# A nanobody against a CYTH domain-containing protein

The surface covered by this nanobody lay mostly on the strands of its target, a CYTH domain-containing protein. It mixed acidic and basic side chains and extended onto nearby loops and helices.

Target sequence: MGIEIERKFLVINDGWRSAAHRVIPMAQGYINDMGALDRGTQNASVRVRIEGDHAALNLKSRTIGHTRQEFDYPIPVEDARALLALCVGGLIDKRRHLVEHAGLTWEVDEFLGDNAGLVVAEVELDSADQAIELPDWAGAEVTDDARYYNVALASHPYSQW

Starting nanobody sequence: EVQLVESGGGVVQPGRSLRLSCAASGFKFSKYYMHWVRQAPGKGLEWIGNIDKSGSTEYNPSLKSLVTISRDDSTNTLYLQMNSLRAEDTAIYYCAREVEDDDRPGRGYLTSWGKGTLVTVSS

Co-folded model of the target and the binder:
Amino acid sequence: MGIEIERKFLVINDGWRSAAHRVIPMAQGYINDMGALDRGTQNASVRVRIEGDHAALNLKSRTIGHTRQEFDYPIPVEDARALLALCVGGLIDKRRHLVEHAGLTWEVDEFLGDNAGLVVAEVELDSADQAIELPDWAGAEVTDDARYYNVALASHPYSQW
Amino acid sequence: EVQLVESGGGVVQPGRSLRLSCAASGFKFSKYYMHWVRQAPGKGLEWIGNIDKSGSTEYNPSLKSLVTISRDDSTNTLYLQMNSLRAEDTAIYYCAREVEDDDRPGRGYLTSWGKGTLVTVSS
Repeated sequence: MGIEIERKFLVINDGWRSAAHRVIPMAQGYINDMGALDRGTQNASVRVRIEGDHAALNLKSRTIGHTRQEFDYPIPVEDARALLALCVGGLIDKRRHLVEHAGLTWEVDEFLGDNAGLVVAEVELDSADQAIELPDWAGAEVTDDARYYNVALASHPYSQW
Repeated sequence: EVQLVESGGGVVQPGRSLRLSCAASGFKFSKYYMHWVRQAPGKGLEWIGNIDKSGSTEYNPSLKSLVTISRDDSTNTLYLQMNSLRAEDTAIYYCAREVEDDDRPGRGYLTSWGKGTLVTVSS
């Protein structure tokens, strides 16, 4: 299992745009009712995701026992767009901008749809206590605030906060 | 405020056992996957294992026979039992909370970390 350490910050101005060099459109949603996993009436989630020019159908087991099972199947993007219309619950719709700052690549997620108005930046680190040089456009750190994560935003979108 | 506080570290002789604790506060502990991770001097992070909301565990295959992770949701405490300690087990041991983001297959974010507890195995 890979370890990912990231820190997450609110974005407070547009200063990041001049350093952005790549934009990745992203959309995702779940075909199944995620509450059914919590209740135990389903044993897997089914997620549709578009990321740039690629799309995938992901099946992920309910985490019971010692092993998570995941199956990730590439699908045509046009099929993924049709499947997104069949999703239950909220959709995540965002543009991920890659922004260089102080030797690190930041991911600035510009949310759309039900989460419009939210812009959040993430940076991956090599260690938990690594010092980082914050860019002027980075605001309050929200790393510990679960509301800013995709699963939470899908069920309780920014528009409802 | 999410807080994770590790304890139980110290100097131990090779071959001995040690149990680490992680006291959690500021969130609903029972709703989250919890992890143990360590960092030896001058090395990168090494994942030890996790424990899910139901108490089921998954371990780094290289450490599986030496460690056991458990949780007590009534006291908001995560545990790491380590047996047959060796000099190479000298490290700072961290507990961490996973937040599900579902960004990529097989991937969870370790978003909240403790400050760690040092274990020194002196030969």

All structures and binding outcomes here were predicted by a model, not measured. Residues are numbered sequentially along each chain, without antibody numbering. Each variant was built on the best design so far, called the baseline, and compared with it. All replacements were in the binder.

## CDR2 and the loop around target His66

The replacement p.Ser56Tyr, in CDR2, gave a better predicted binder. With serine here, the model could not place the nanobody reliably. Tyr56 rested against target Gly65, His66 and Thr67 and hydrogen-bonded to Thr67, so its broad ring and hydroxyl plausibly offered a foothold on this loop. The variant became the baseline.

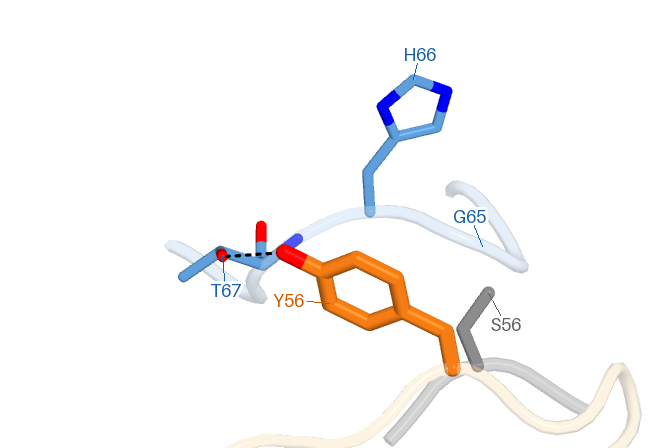
The p.Ser56Tyr replacement, with the old side chain gray, the new one orange, and target Gly65, His66 and Thr67 blue. These views use one predicted model apiece and draw its polar contacts as dashes; some don't hold up in repeat predictions, and the text doesn't count them.

## CDR3 and the charged strands

In CDR3, p.Arg104Lys left predicted binding about the same and was not kept. Arg104 had formed salt bridges with target Glu4 and Glu107 while lying near the like-charged target Arg96. Lysine preserved that arrangement and added a bridge to target Glu124, suggesting that either positive side chain could serve.

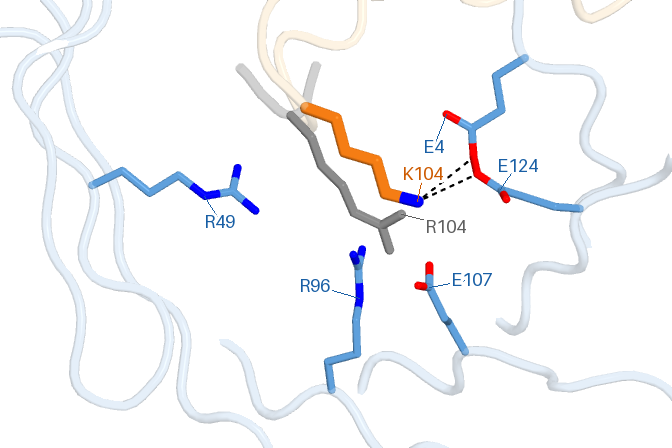
The p.Arg104Lys replacement among target Glu4, Arg96, Glu107 and Glu124.

Next door, p.Pro105Phe made a poorer predicted binder. Proline had only grazed target Arg47, Glu70 and Asp72, whereas phenylalanine pressed against target Arg49, Ala56 and Asp72. CDR2 contacts also shifted, and binder Tyr56 lost its hydrogen bond. The added bulk, or the loss of proline's rigidity, may have disturbed the wider fit.

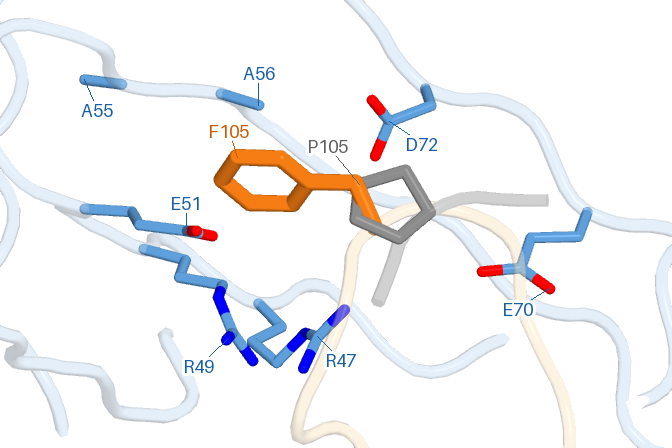
The p.Pro105Phe replacement beside target Arg49, Ala56 and Asp72.

Combining p.Arg97Pro with p.Asp102Ser made the nanobody far less likely to bind, by the model. Arg97 had hydrogen-bonded to the backbone of target Asp144, while Asp102 had leaned on target Arg47 and bonded through its backbone to target Arg49. The variant had no dependable placement, and the two effects could not be separated.

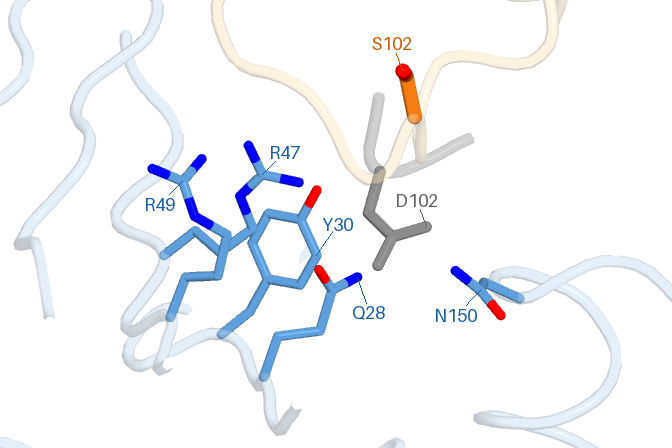
The p.Asp102Ser replacement with target Tyr30, Arg47 and Arg49.

On its own, p.Asp102Thr produced a poorer predicted binder. Again the model could not settle on a complex. Aspartate's negative charge probably suited the two nearby target arginines better than a neutral, branched threonine did.

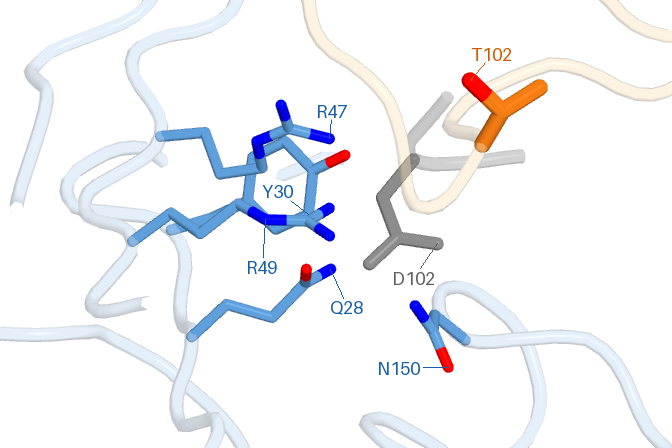
The p.Asp102Thr replacement near target Tyr30, Arg47 and Arg49.

The variant carrying p.Asp101Met and p.Gly106Tyr was a far poorer predicted binder. Asp101 had touched target Tyr149 and hydrogen-bonded to the backbones of target Asn150 and Val151; the Gly106 backbone had bonded to target Glu70. No trustworthy arrangement remained. Losing aspartate's hydrogen bonds or glycine's flexibility could each have contributed.

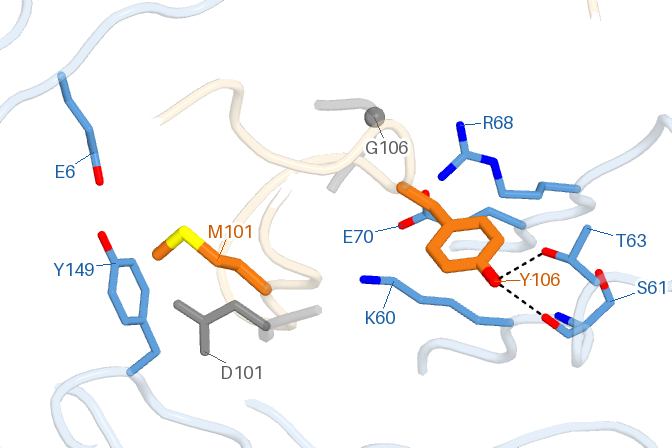
The p.Asp101Met and p.Gly106Tyr replacements with target Glu6, Arg68, Glu70 and Tyr149.

## CDR3 at target Tyr149 and the amino terminus

With p.Thr111Asp, the model judged binding less likely. Threonine had sat against target Tyr149, and the variant could not be positioned with confidence. A carboxylate, costly to remove from water, may have been ill suited to that aromatic neighbor.

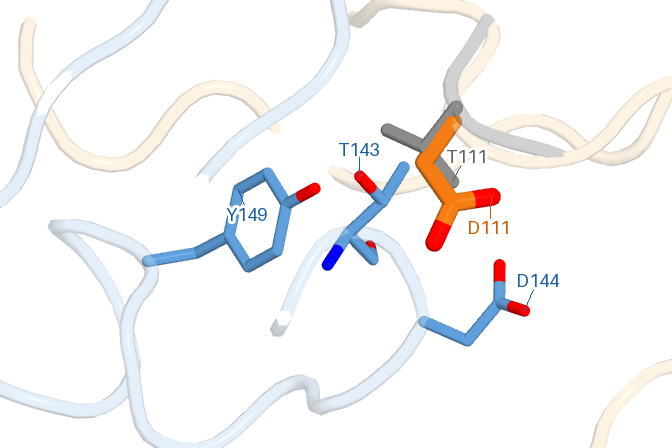
The p.Thr111Asp variant overlaid on the earlier design's pose, beside target Thr143, Asp144 and Tyr149.

Introducing p.Gly108Leu yielded a better predicted binder. Glycine had made no consistent target contact. Leucine nestled against target Met1 and Ile3, and its backbone hydrogen-bonded to those of target Gly2 and Glu4. Hydrophobic packing likely helped hold CDR3 alongside this strand. Elsewhere, binder Val99 and Glu100 gained packing, although binder Arg104 lost its bridge to target Glu4. Leu108 joined Tyr56 in the baseline.

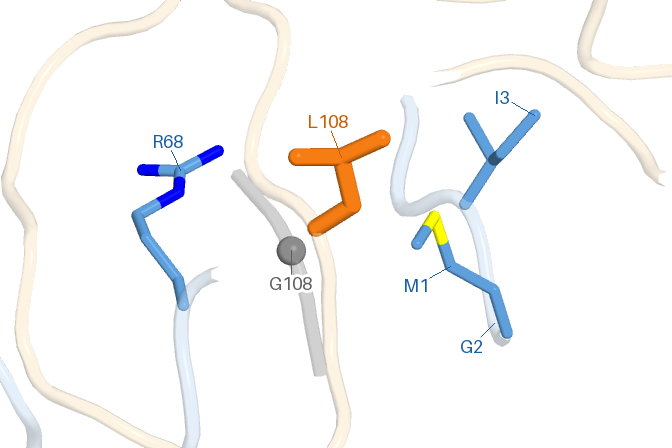
The p.Gly108Leu replacement with target Met1, Gly2, Ile3 and Arg68.

The neighboring p.Tyr109Trp gave an essentially equivalent predicted binder and was not retained. Both rings lay against target Glu4 and Glu6. Some contacts shifted elsewhere, but the larger ring brought no evident advantage.

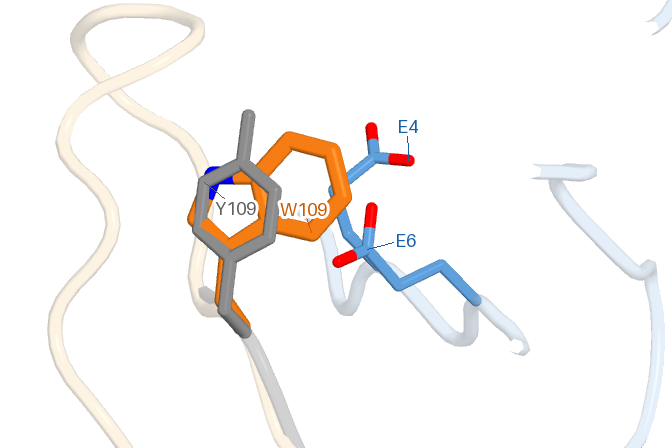
The p.Tyr109Trp replacement beside target Glu4 and Glu6.

## CDR2 and CDR3 together

Pairing p.Tyr56Asp with p.Leu108Gly left the nanobody much less likely to bind, by the model. Asp56 merely brushed target Thr63 and Gly65, giving up tyrosine's packing and hydrogen bond. Gly108 lost the amino-terminal packing and backbone bonds and only skimmed target Arg68. Reversing the earlier leucine gain probably hurt, though its share was not isolated.

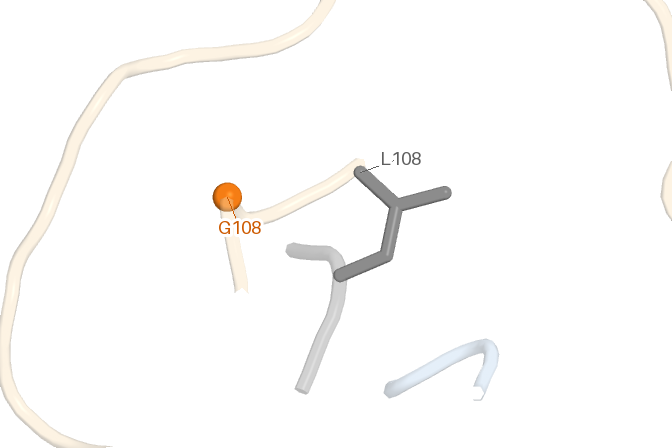
The p.Leu108Gly replacement, with the old binder overlaid on the new pose and no target residue near enough to draw.

Together, p.Tyr56His and p.Ser112His made a far poorer predicted binder. In the baseline, Tyr56 had held the target's Gly65–Thr67 loop and Ser112 had hydrogen-bonded to target Asp144. The variant yielded no reliable complex, so contacts could not show which histidine was responsible.

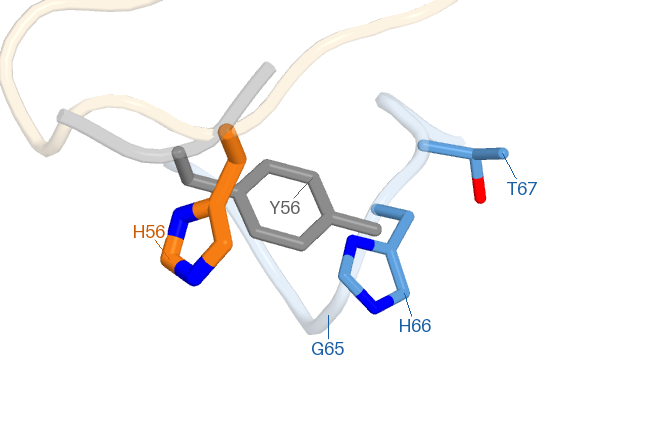
The p.Tyr56His replacement next to target Gly65, His66 and Thr67.

The combination of p.Tyr56Thr and p.Val99Ile was more likely to bind, by the model. Thr56 settled against target Thr63 in place of tyrosine's partners, while Ile99 kept valine's contacts with target Ala146 and Tyr149. Binder Tyr33 and Asp52 also engaged target Thr63, and binder Lys53 exchanged packing on target Ile64 for a salt bridge with target Asp38.

The smaller threonine may have let CDR2 reseat, and isoleucine may have filled its hydrophobic site more fully, but neither was tested alone. Both entered the baseline alongside Leu108.

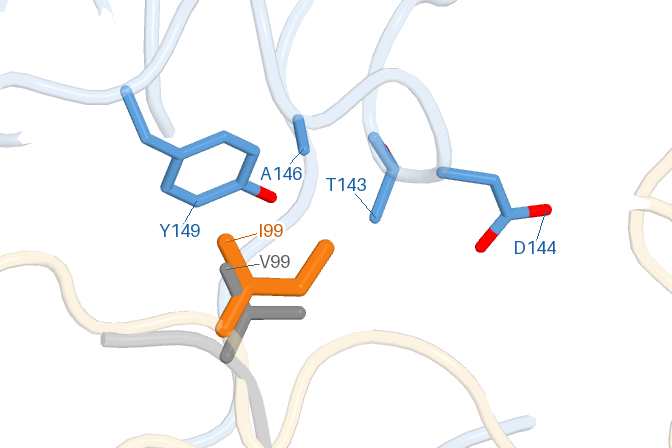
The p.Val99Ile replacement with target Thr143, Asp144, Ala146 and Tyr149.

Adding p.Thr57Asn and p.Leu110Lys resulted in a poorer predicted binder. The Thr57 backbone had bonded to target His66, and Leu110 had paired backbone to backbone with target Glu4. Asn57 made no lasting contact, and Lys110 scarcely reached target Glu4 and Glu6. Binder Leu108 also lost its bond to target Gly2, hinting that the strand pairing had loosened.

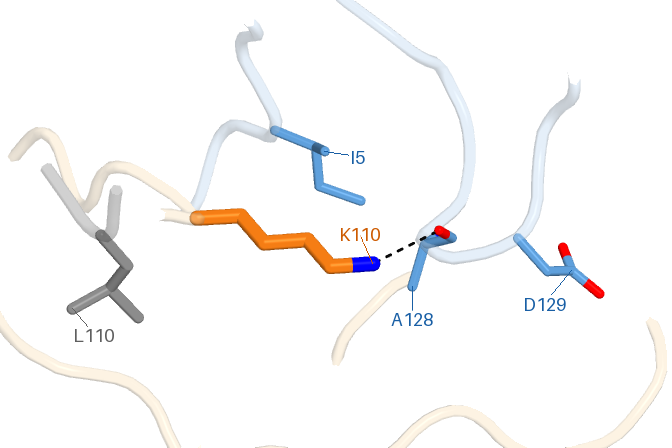
The p.Leu110Lys replacement near target Ile5, Ala128 and Asp129, with the old binder overlaid on the new pose.

## CDR3 from target Ile3 to Lys60

The replacement p.Leu108Glu lowered the modelled likelihood of binding. Glutamate retained the backbone bonds and the contact with target Met1, and gained a salt bridge to target Arg68. However, both position 108 and binder Leu45 lost contact with target Ile3. Covering that hydrophobic residue seemed to matter more than adding a charge pair.

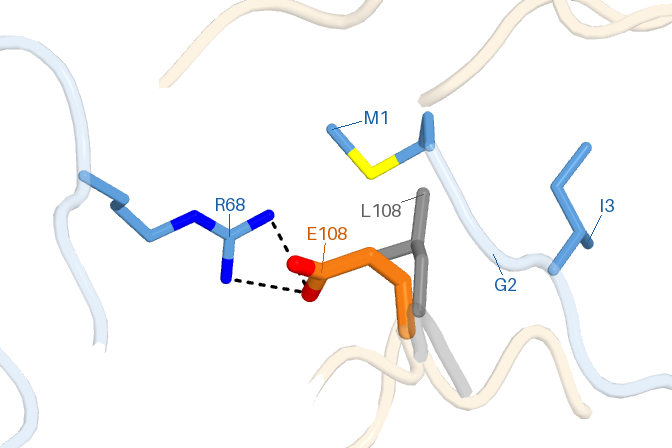
The p.Leu108Glu replacement among target Met1, Gly2, Ile3 and Arg68.

With p.Glu100Phe and p.Leu108Trp, the nanobody was a much poorer predicted binder. Phe100 kept glutamate's contact with target Val151 and added target Leu37 and Lys60. Trp108 preserved the backbone bonds and touched target Met1, but it and binder Leu45 no longer met target Ile3. This echoed the glutamate result, although Phe100 may also have contributed.

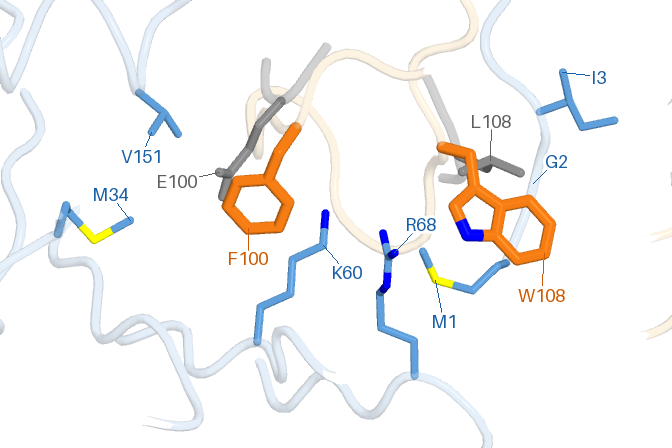
The p.Glu100Phe and p.Leu108Trp replacements with target Met1, Ile3, Lys60 and Val151.

The pair p.Asp101Pro and p.Asp102Glu was about as likely to bind as the baseline, by the model, and was not kept. Asp101 had contacted target Tyr149 and Asn150 but sat near the like charges of target Glu6 and Glu122; proline only grazed target Tyr30 and Val151. Asp102 had formed salt bridges with target Arg47 and Lys60, and glutamate kept the latter while approaching target Glu70. Binder Glu100 took over contacts with target Tyr149 and Asn150, perhaps offsetting the losses.

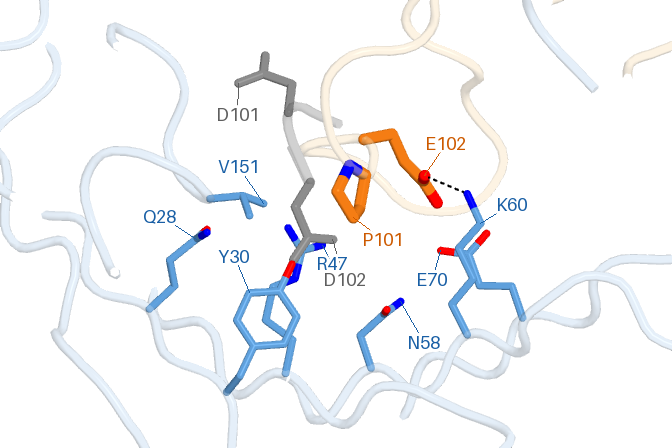
The p.Asp101Pro and p.Asp102Glu replacements amid target Tyr30, Arg47, Lys60, Glu70 and Val151.

## CDR1 and target Thr63

In CDR1, p.Tyr33Trp gave a poorer predicted binder. Both rings lay against target Arg68, but tryptophan lost tyrosine's hydrogen bond to target Thr63. Binder Asp52 and Thr56 also left that residue, and binder Lys53 lost its salt bridge. The tyrosine hydroxyl may therefore have helped organize neighboring contacts.

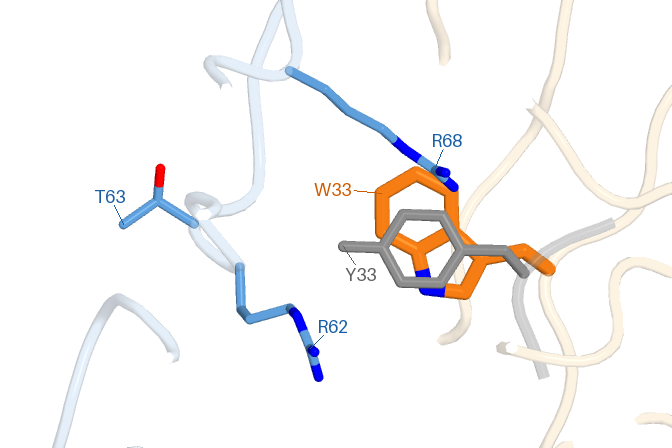
The p.Tyr33Trp replacement beside target Arg62, Thr63 and Arg68.

## The whole interface

The best design carried p.Ser56Thr, p.Val99Ile and p.Gly108Leu. It was a far better predicted binder than the starting nanobody, although confidence in its modelled interface was only moderate.

Its sequence: EVQLVESGGGVVQPGRSLRLSCAASGFKFSKYYMHWVRQAPGKGLEWIGNIDKSGTTEYNPSLKSLVTISRDDSTNTLYLQMNSLRAEDTAIYYCAREIEDDDRPGRLYLTSWGKGTLVTVSS

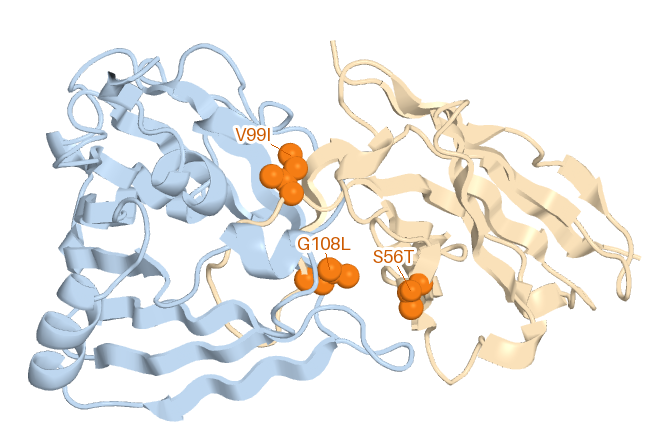
The final complex, with the target pale blue, the binder pale orange, and the side chains changed from the start as orange spheres.

The predictions favored a CDR3 that paired with the target's amino-terminal backbone through binder positions 108 and 110. Leucine suited position 108, covering target Ile3 together with binder framework residues Val37, Leu45, Trp47 and Trp113. Elsewhere in CDR3, they favored an acidic side chain at 102, accepted either arginine or lysine at 104, and placed an aliphatic residue at 99 and threonine at 111 against target Tyr149. At target Thr63, the preferred arrangement used binder Tyr33 and Thr56, the latter tested only alongside Ile99.

The predictions argued against glutamate at binder position 108, threonine at 102, phenylalanine at 105, aspartate at 111 and tryptophan at 33. Extra bulk or a new salt bridge generally failed to help when it displaced established packing and hydrogen bonds.